Designing a minibinder against leucyl/phenylalanyl-tRNA--protein transferase

The starting design is a helical, 94-residue minibinder that lies against its target, a leucyl/phenylalanyl-tRNA--protein transferase from Pseudomonadota, mainly through its first and third helices.

Target sequence: MAEIVFLRPDDPPDAFPDPAMAATEPDGLLAVGGDLTPERLLAAYRHGIFPWYETGQPILWWSPDPRAVLIPSRLHVSRSLRRTLRSDRYRVSIDQAFESVIDGCANSRATSGTWITPEMRSAYLNLHELGYAHAVETWDGPELVGGLYGIALGGVFFGESMFSYATDASKVALVKLVRVVESRGFELIDCQVATRHLNSLGSELMPRADFVRVVRNLAPGTVNNGTWHEAPGRSSQLVPPPQKPARLHD

Starting binder sequence: DEEEEEEEMEELVEQVIELAENLKEQLKKKDPKDFPPDFRKKFKKLTKKFLELLELFYNAPDDEIDELISEFFKLLTEYWYLMKEFRESLLDEE

In silico complex, binder last:
């Protein structure tokens, strides 16, 4: 039987139990406590572990089985999303307003509360300044109407959260993310757990053991430093090409 | 040594009690009417199961504590999955 590990204040940053030790039904909770220093957060991500807790609780560390992932080449863009992209209603940027994106994720409806504690907010802002955390922003004119943020480490982007105040705004941000990480040679976007929303966009399940092995291979301590800054661009630039039949002489 | 193991168990129990009390306070802040109907039923059912478990946990004999701790973390995990699904569903309402 898996047991939940409590991390002490002076434990080393990489002192996580093996993700295989997490409870199996329902699955995911691995450890409690520790801190949100860059060293511990990066060590967690390299082992397929992420923090997810509410204000007033100690830090909770998760590694679900199965893990939900999005492979960039398998992104599903529905006909309605293609229409939204073509309309140019939205412009999309990268790392222009990281703080506003994380605040948008934190300030969802009152019933969902503030899922991002002040300590988490500070920690991810720090990771952003260090070049590990990035945000994608969806604009409707001057207004930030959606976005997402996450951690880029090696060939993996760990999606943390997204928000949307207007039709398709978070989905537009995800399409942009997929294009950017694909162009940078990323092989995997971590979606943590299955949801109906992400399933509609092409996410799939991966056994945790396979996920952890892939992450360790793709993020063996390699860091993509700096910012991914991109000024707002038209969403129509993100429309994927139509599915082509095979051709013999292209 | 056995004293060290007993101190570690007591420390674990104290940490679980603190976590349970914090979650109880979070549940008190949430109004079921703030959820769409399809989540409201699931939320009410899970909240009821969790509160019943907390009452058992606080009143249990020492030899039943480990099982209740395990069940508590199972319900905590179900709660987080439900909240994750609800939060993601807000993205679909656009």
């Amino acid at each position: 039987m898996a047991e939940i590990v409590f991390l002490r204040p002076d434990d080393p940053p990489d002192a996580f139990p093996d993700p295989a030790m997490a409870a199996t039904e329902p699955d995911g909770l691995l450890a409690v406590g520790g801190d949100l220093t860059p060293e511990r957060l990066l060590a967690a991500y390299r082992h397929g572990i992420f923090p997810w807790y509410e204000t007033g609780q100690p830090i909770l560390w998760w590694s679900p089985d199965p893990r939900a992932v999005l492979i960039p080449s398998r992104l599903h863009v529905s006909r309605s999303l293609r229409r939204t992209l073509r309309s140019d209603r939205y412009r999309v940027s990268i790392d222009q307003a990281f703080e506003s994106v994380i605040d948008g994720c934190a300030n969802s409806r009152a019933t969902s509360g503030t899922w991002i504690t002040p300590e988490m907010r500070s920690a991810y802002l720090n990771l952003h300044e260090l070049g590990y955390a990035h945000a994608v922003e969806t604009w409707d004119g001057p207004e930030l109407v959606g976005g997402l943020y996450g951690i880029a480490l090696g060939g993996v982007f760990f999606g943390e959260s997204m928000f949307s105040y207007a039709t398709d705004a978070s989905k537009v941000a995800l399409v942009k993310l997929v294009r950017v990480v694909e162009s940078r040679g990323f092989e995997l976007i971590d979606c943590q757990v299955a949801t109906r929303h992400l399933n509609s966009l092409g996410s799939e399940l991966m056994p945790r053991a396979d996920f952890v092995r892939v992450v360790r291979n793709l993020a063996p301590g390699t860091v993509n430093n700096g910012t991914w800054h991109e000024a707002p661009g038209r969403s129509s630039q993100l429309v994927p090409p139509p599915q082509k039949p095979a051709r013999l002489h292209d | 040594d056995e004293e060290e193991e007993e101190e570690e168990m007591e420390e674990l129990v104290e940490q679980v009690i603190e976590l349970a009390e914090n979650l109880k306070e979070q549940l008190k802040k949430k109004d079921p009417k703030d959820f769409p109907p399809d989540f409201r039923k699931k939320f009410k059912k899970l909240t009821k199961k969790f509160l019943e478990l907390l009452e058992l946990f606080y009143n249990a004999p020492d030899d039943e504590i480990d099982e209740l701790i395990s069940e508590f973390f199972k319900l905590l995990t179900e709660y987080w999955y439900l909240m994750k699904e609800f939060r993601e569903s807000l993205l679909d309402e656009e």

Helix 1 touches the target's Phe6 and its loop from Thr55 to Pro58. Helix 3 runs from the target's Ile4 and Leu29, past Trp52 and Trp62, to Met162, Phe163 and His197. All structures here, and all judgments of whether binding rises, falls or holds, come from computation rather than measurement. Each design is compared with the parent, the best design so far.

1. Q: In the computational model, do Y81R, K84F and L91E tighten or loosen the complex?

A: They loosen it greatly, leaving no reliable pose. In the parent, binder Tyr81 and Lys84 hydrogen-bond to the target and touch its Val193, while binder Leu91 rests on the target's Met162, Phe163 and His197. A charge may be unwelcome on that largely nonpolar patch, but any of the three mutations could be responsible.

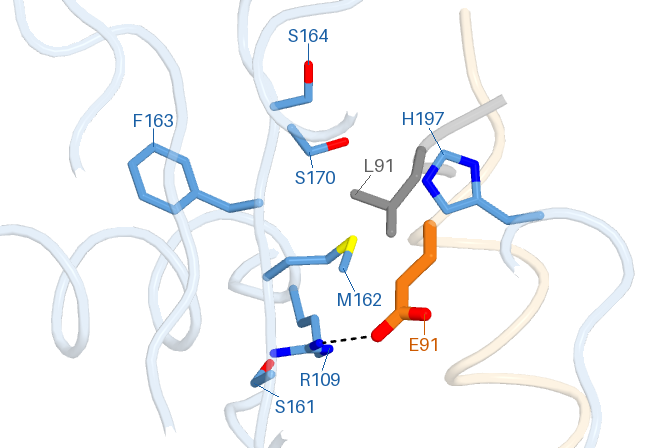
L91E near the target's Met162, Phe163 and His197, with the old side chain gray, the new one orange and target residues blue. Throughout, dashed lines are the polar contacts of just the one model drawn; only those that persist from model to model count as bonds in the text.

2. Q: Do L19W and Y79H improve the modelled fit at the interface?

A: Yes, predicted binding improves, and this design becomes the parent. In helix 1, Trp19 keeps leucine's contacts with the target's Gln57 and Pro58 and also reaches Phe6. In helix 3, His79 preserves tyrosine's hydrogen bond to the target's Glu54. The broader ring at 19 is a plausible cause, though neither mutation is tested alone.

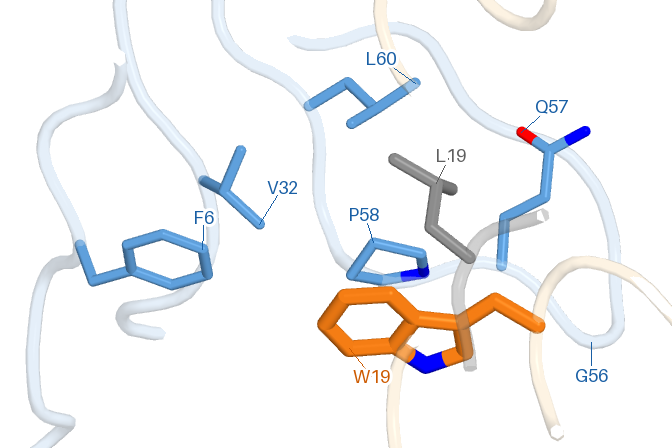
L19W among the target's Phe6, Gln57 and Pro58.

3. Q: With L12F, E78F and L91M, would the binder be expected to hold on more firmly?

A: No, much less firmly. Binder Phe12 still touches the target's Phe6, and binder Phe78 settles against the target's Pro26, which glutamate only grazed. Binder Met91 keeps the target's Met162 and His197 but loses Phe163. Leucine's branched shape may suit that patch better, though the other mutations could contribute.

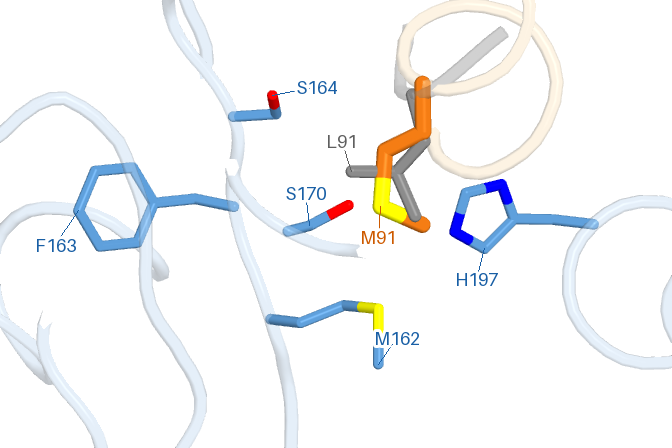
L91M beside the target's Met162, Phe163 and His197.

4. Q: Does the design with N22S, L76R and Y81R lose or gain predicted affinity?

A: It loses a great deal, and the model cannot place it confidently. The parent's Asn22 and Tyr81 hydrogen-bond to the target backbone at Gly56 and Asp27, and its Leu76 lies against the target's Gln57 and Leu60. Serine may be too short for the first bond, and two long, charged arginines may be hard to accommodate.

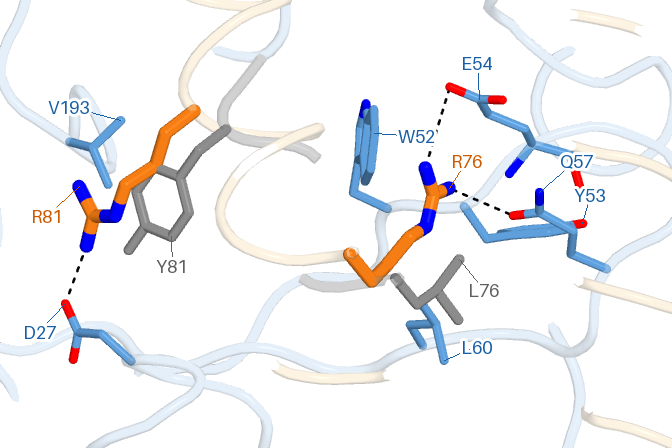
L76R and Y81R with the target's Asp27, Trp52, Gln57 and Leu60.

5. Q: Do M9V, W19V and K74I tighten or loosen the modelled complex?

A: They loosen it sharply. Binder Val19 still touches the target's Gln57 and Pro58 but no longer reaches Phe6, which supports the value of a large ring here. Binder Ile74 only brushes the target's Pro26, where lysine rested, so it may share the blame. Binder position 9 has no lasting contact either way.

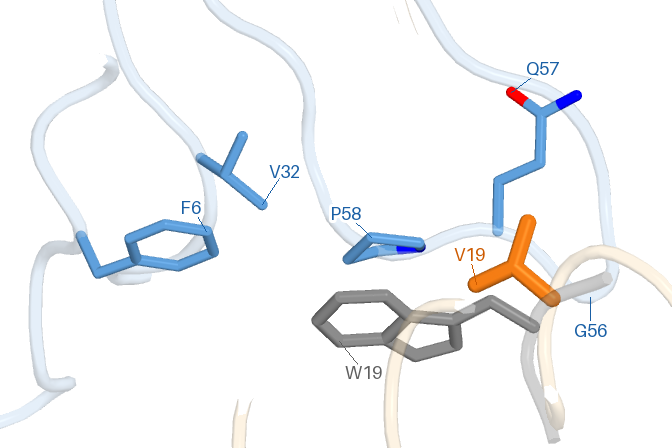
W19V near the target's Phe6, Gln57 and Pro58.

6. Q: Do K74M and E94S improve complementarity in the model?

A: No, predicted binding is essentially unchanged, and the parent stays. Binder Met74 lies on the target's Pro26 as lysine did, suggesting that this contact needs no charge. At the binder's tip, Glu94 has no stable contact in this parent. Ser94 hydrogen-bonds to the target's Ser164 and touches Tyr165, without a net benefit.

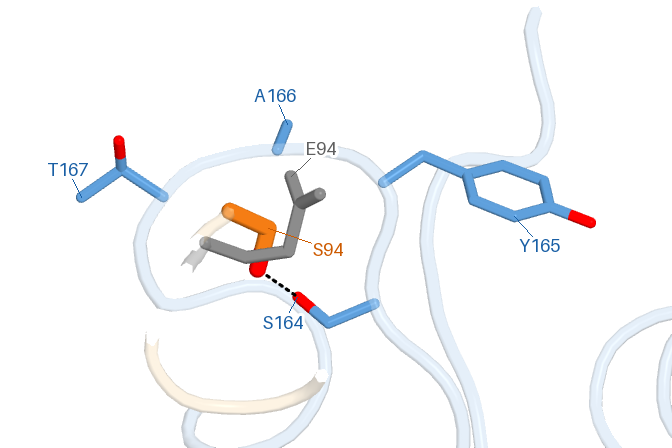
E94S beside the target's Ser164 and Tyr165.

7. Q: Would N22F, F73G and Y81L give a firmer predicted hold?

A: No, a far weaker one, with no dependable pose. Binder Phe73 normally covers a hydrophobic cluster of the target's Ile4, Phe6, Leu29 and Val32. Glycine cannot fill that space and tends to destabilize helices. The other mutations remove side chains that hydrogen-bond to the target backbone, so several losses probably combine.

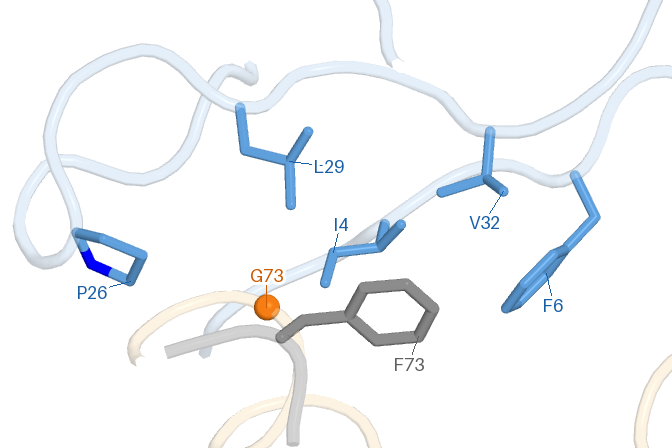
F73G facing the target's Ile4, Phe6, Leu29 and Val32.

8. Q: Does the W80N design lose or gain computed affinity?

A: It gains, and becomes the parent. Binder Trp80, in mid helix 3, touched the target's Phe50, Trp52, Trp62 and Val193. Asn80 keeps only Trp52 of these but hydrogen-bonds to the target's Gln57. Binder Tyr81 now meets the target's Trp52 and Val193, and binder Arg87 forms a salt bridge with the target's Glu54. A small polar side chain seems to let the helix settle better.

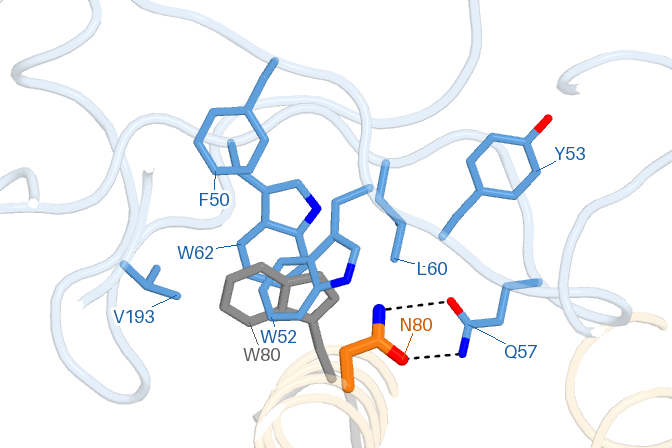
W80N among the target's Phe50, Trp52, Gln57 and Trp62.

9. Q: In the model, does L54K tighten or loosen the complex?

A: It loosens it. Binder position 54, in helix 2, has no persistent target contact as leucine or lysine, and binder His79 even regains a hydrogen bond to the target's Glu54. The contacts do not explain the loss; the leucine may support the binder's own fold.

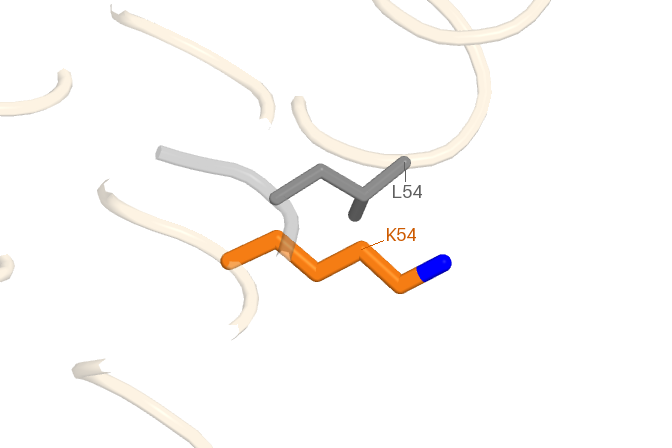
L54K, with no target residue close enough to be drawn.

10. Q: Do L12V, E88K and E93H improve the computed fit?

A: No, predicted binding worsens. Binder Val12 still touches the target's Phe6, and binder position 93 remains free of steady contacts. Binder Lys88 stays against the target's Thr195 but loses glutamate's hydrogen bond, while binder Tyr81 leaves the target's Val193. Reversing the charge at 88 may hurt, but it is not tested alone.

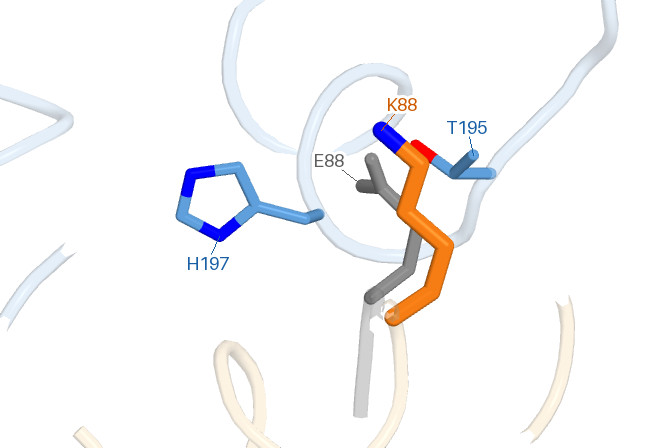
E88K beside the target's Thr195 and His197.

11. Q: With E93K, would the binder be expected to grip more firmly?

A: No, about as firmly as before, so the parent stays. Near the end of helix 3, neither this parent's Glu93 nor the lysine engages the target consistently, which probably explains why the charge matters little.

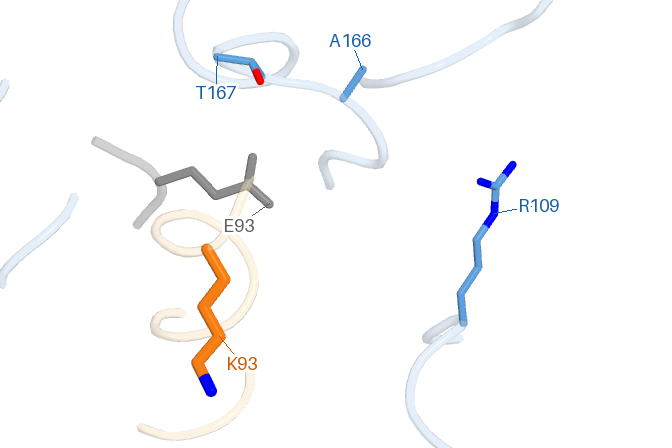
E93K near the target's Arg109, Ala166 and Thr167.

12. Q: Does the D34I design lose or gain predicted affinity?

A: It shows no real gain or loss and is not kept. In a binder loop, Asp34 skims the target's Ala110 and Ser112, whereas Ile34 rests on Thr111. A small nonpolar contact here appears to add little.

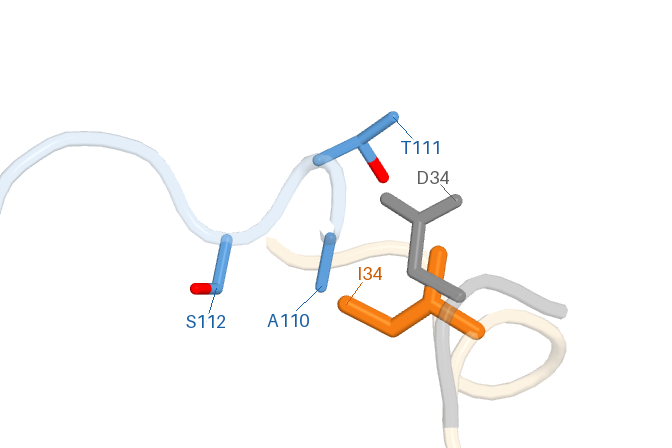
D34I beside the target's Ala110, Thr111 and Ser112.

13. Q: Do L76A, E88D and E94N tighten or loosen the computed complex?

A: They tighten it, giving a new parent. Binder Ala76 gives up leucine's packing on the target's Gln57 and Leu60, but its backbone hydrogen-bonds to Gln57. Binder Asp88 keeps its negative charge and touches the target's Thr195 without the old hydrogen bond. Binder Asn94, replacing an unengaged glutamate, hydrogen-bonds to the target backbone at Ser164 and, through its own backbone, at Asp168. Binder Asn80 also bonds to the backbone of the target's Trp52. These new bonds may explain the gain, which belongs to the mutations jointly.

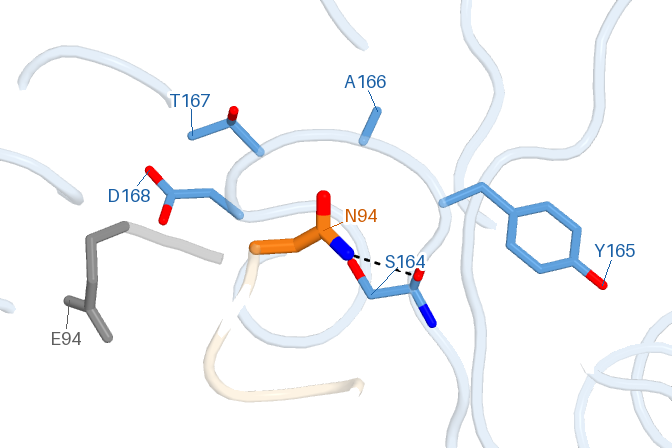
E94N near the target's Ser164, Ala166 and Asp168, with the old binder laid onto the new pose.

14. Q: Do L23Q, N80I and R87I improve modelled complementarity?

A: No, predicted binding worsens. Binder Gln23 adds hydrogen bonds to the target's Thr55 and Gln57, where leucine only packed against the loop. However, binder Ile80 swaps hydrogen bonds to the target's Trp52 and Gln57 for packing alone. Binder Ile87 keeps the target's Trp115 and adds Thr111 but loses the salt bridge to Glu54. The lost polar links seem to outweigh the additions.

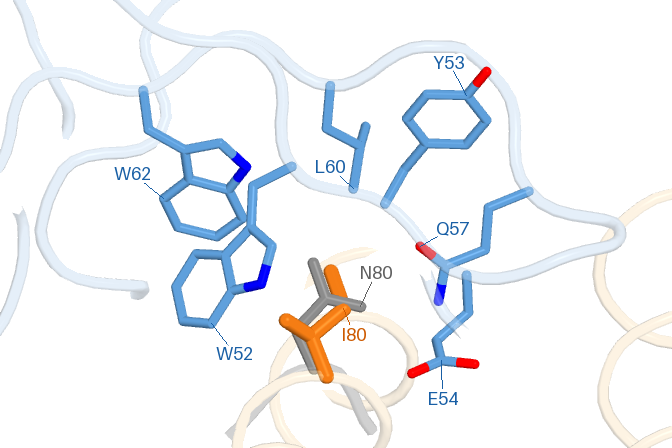
N80I among the target's Trp52, Tyr53 and Gln57.

15. Q: Would M9K, L12Q and P32I give a firmer hold in the model?

A: Yes, a firmer one, and they are kept. Binder Gln12 touches the target's Phe6 as leucine did, while binder positions 9 and 32 make no lasting contact before or after. Helix 1 gains elsewhere: its Val16 meets the target's Phe6, its Trp19 regains the target's Val32, and its Asn22 bonds to the backbone of the target's Gly56. The effect may be indirect, as the mutated residues' own contacts do not explain it.

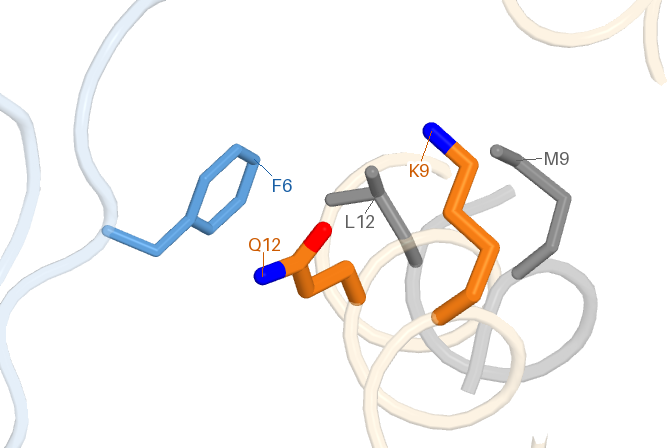
L12Q and M9K with the target's Phe6.

Design 15 is the best overall and is predicted to bind far better than the start, with a confidently modelled interface. It carries M9K, L12Q, L19W, P32I, L76A, Y79H, W80N, E88D and E94N.

Final binder sequence: DEEEEEEEKEEQVEQVIEWAENLKEQLKKKDIKDFPPDFRKKFKKLTKKFLELLELFYNAPDDEIDELISEFFKLATEHNYLMKEFRDSLLDEN

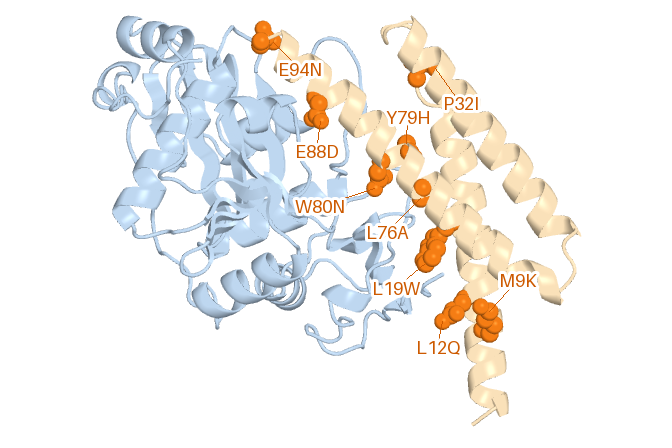
The whole final complex, with the target pale blue, the binder pale orange and side chains that differ from the start as orange spheres.

What does this target want? The predictions favor aromatic side chains at binder positions 19 and 73, covering the hydrophobic surface around the target's Phe6, and leucine at 91 against the target's Met162, Phe163 and His197. Near the target's Trp52 and Gln57, they favor small residues that hydrogen-bond: binder Asn80 and the backbone of Ala76. The best design also has Asn22 and Asn94 bonding to the target backbone, Tyr81 on the target's Trp52, Arg87 on its Trp115 and an acidic residue at 88 beside its Thr195. Binder positions 34 and 93 appear tolerant.

The predictions argue against shrinking binder residues 19 or 73, replacing Tyr81 or Leu91, putting a large hydrophobic residue at 80, or placing a positive charge at 54, 76 or 88. Only the lessons at 54 and 80 have single mutations behind them, so the other warnings are more tentative.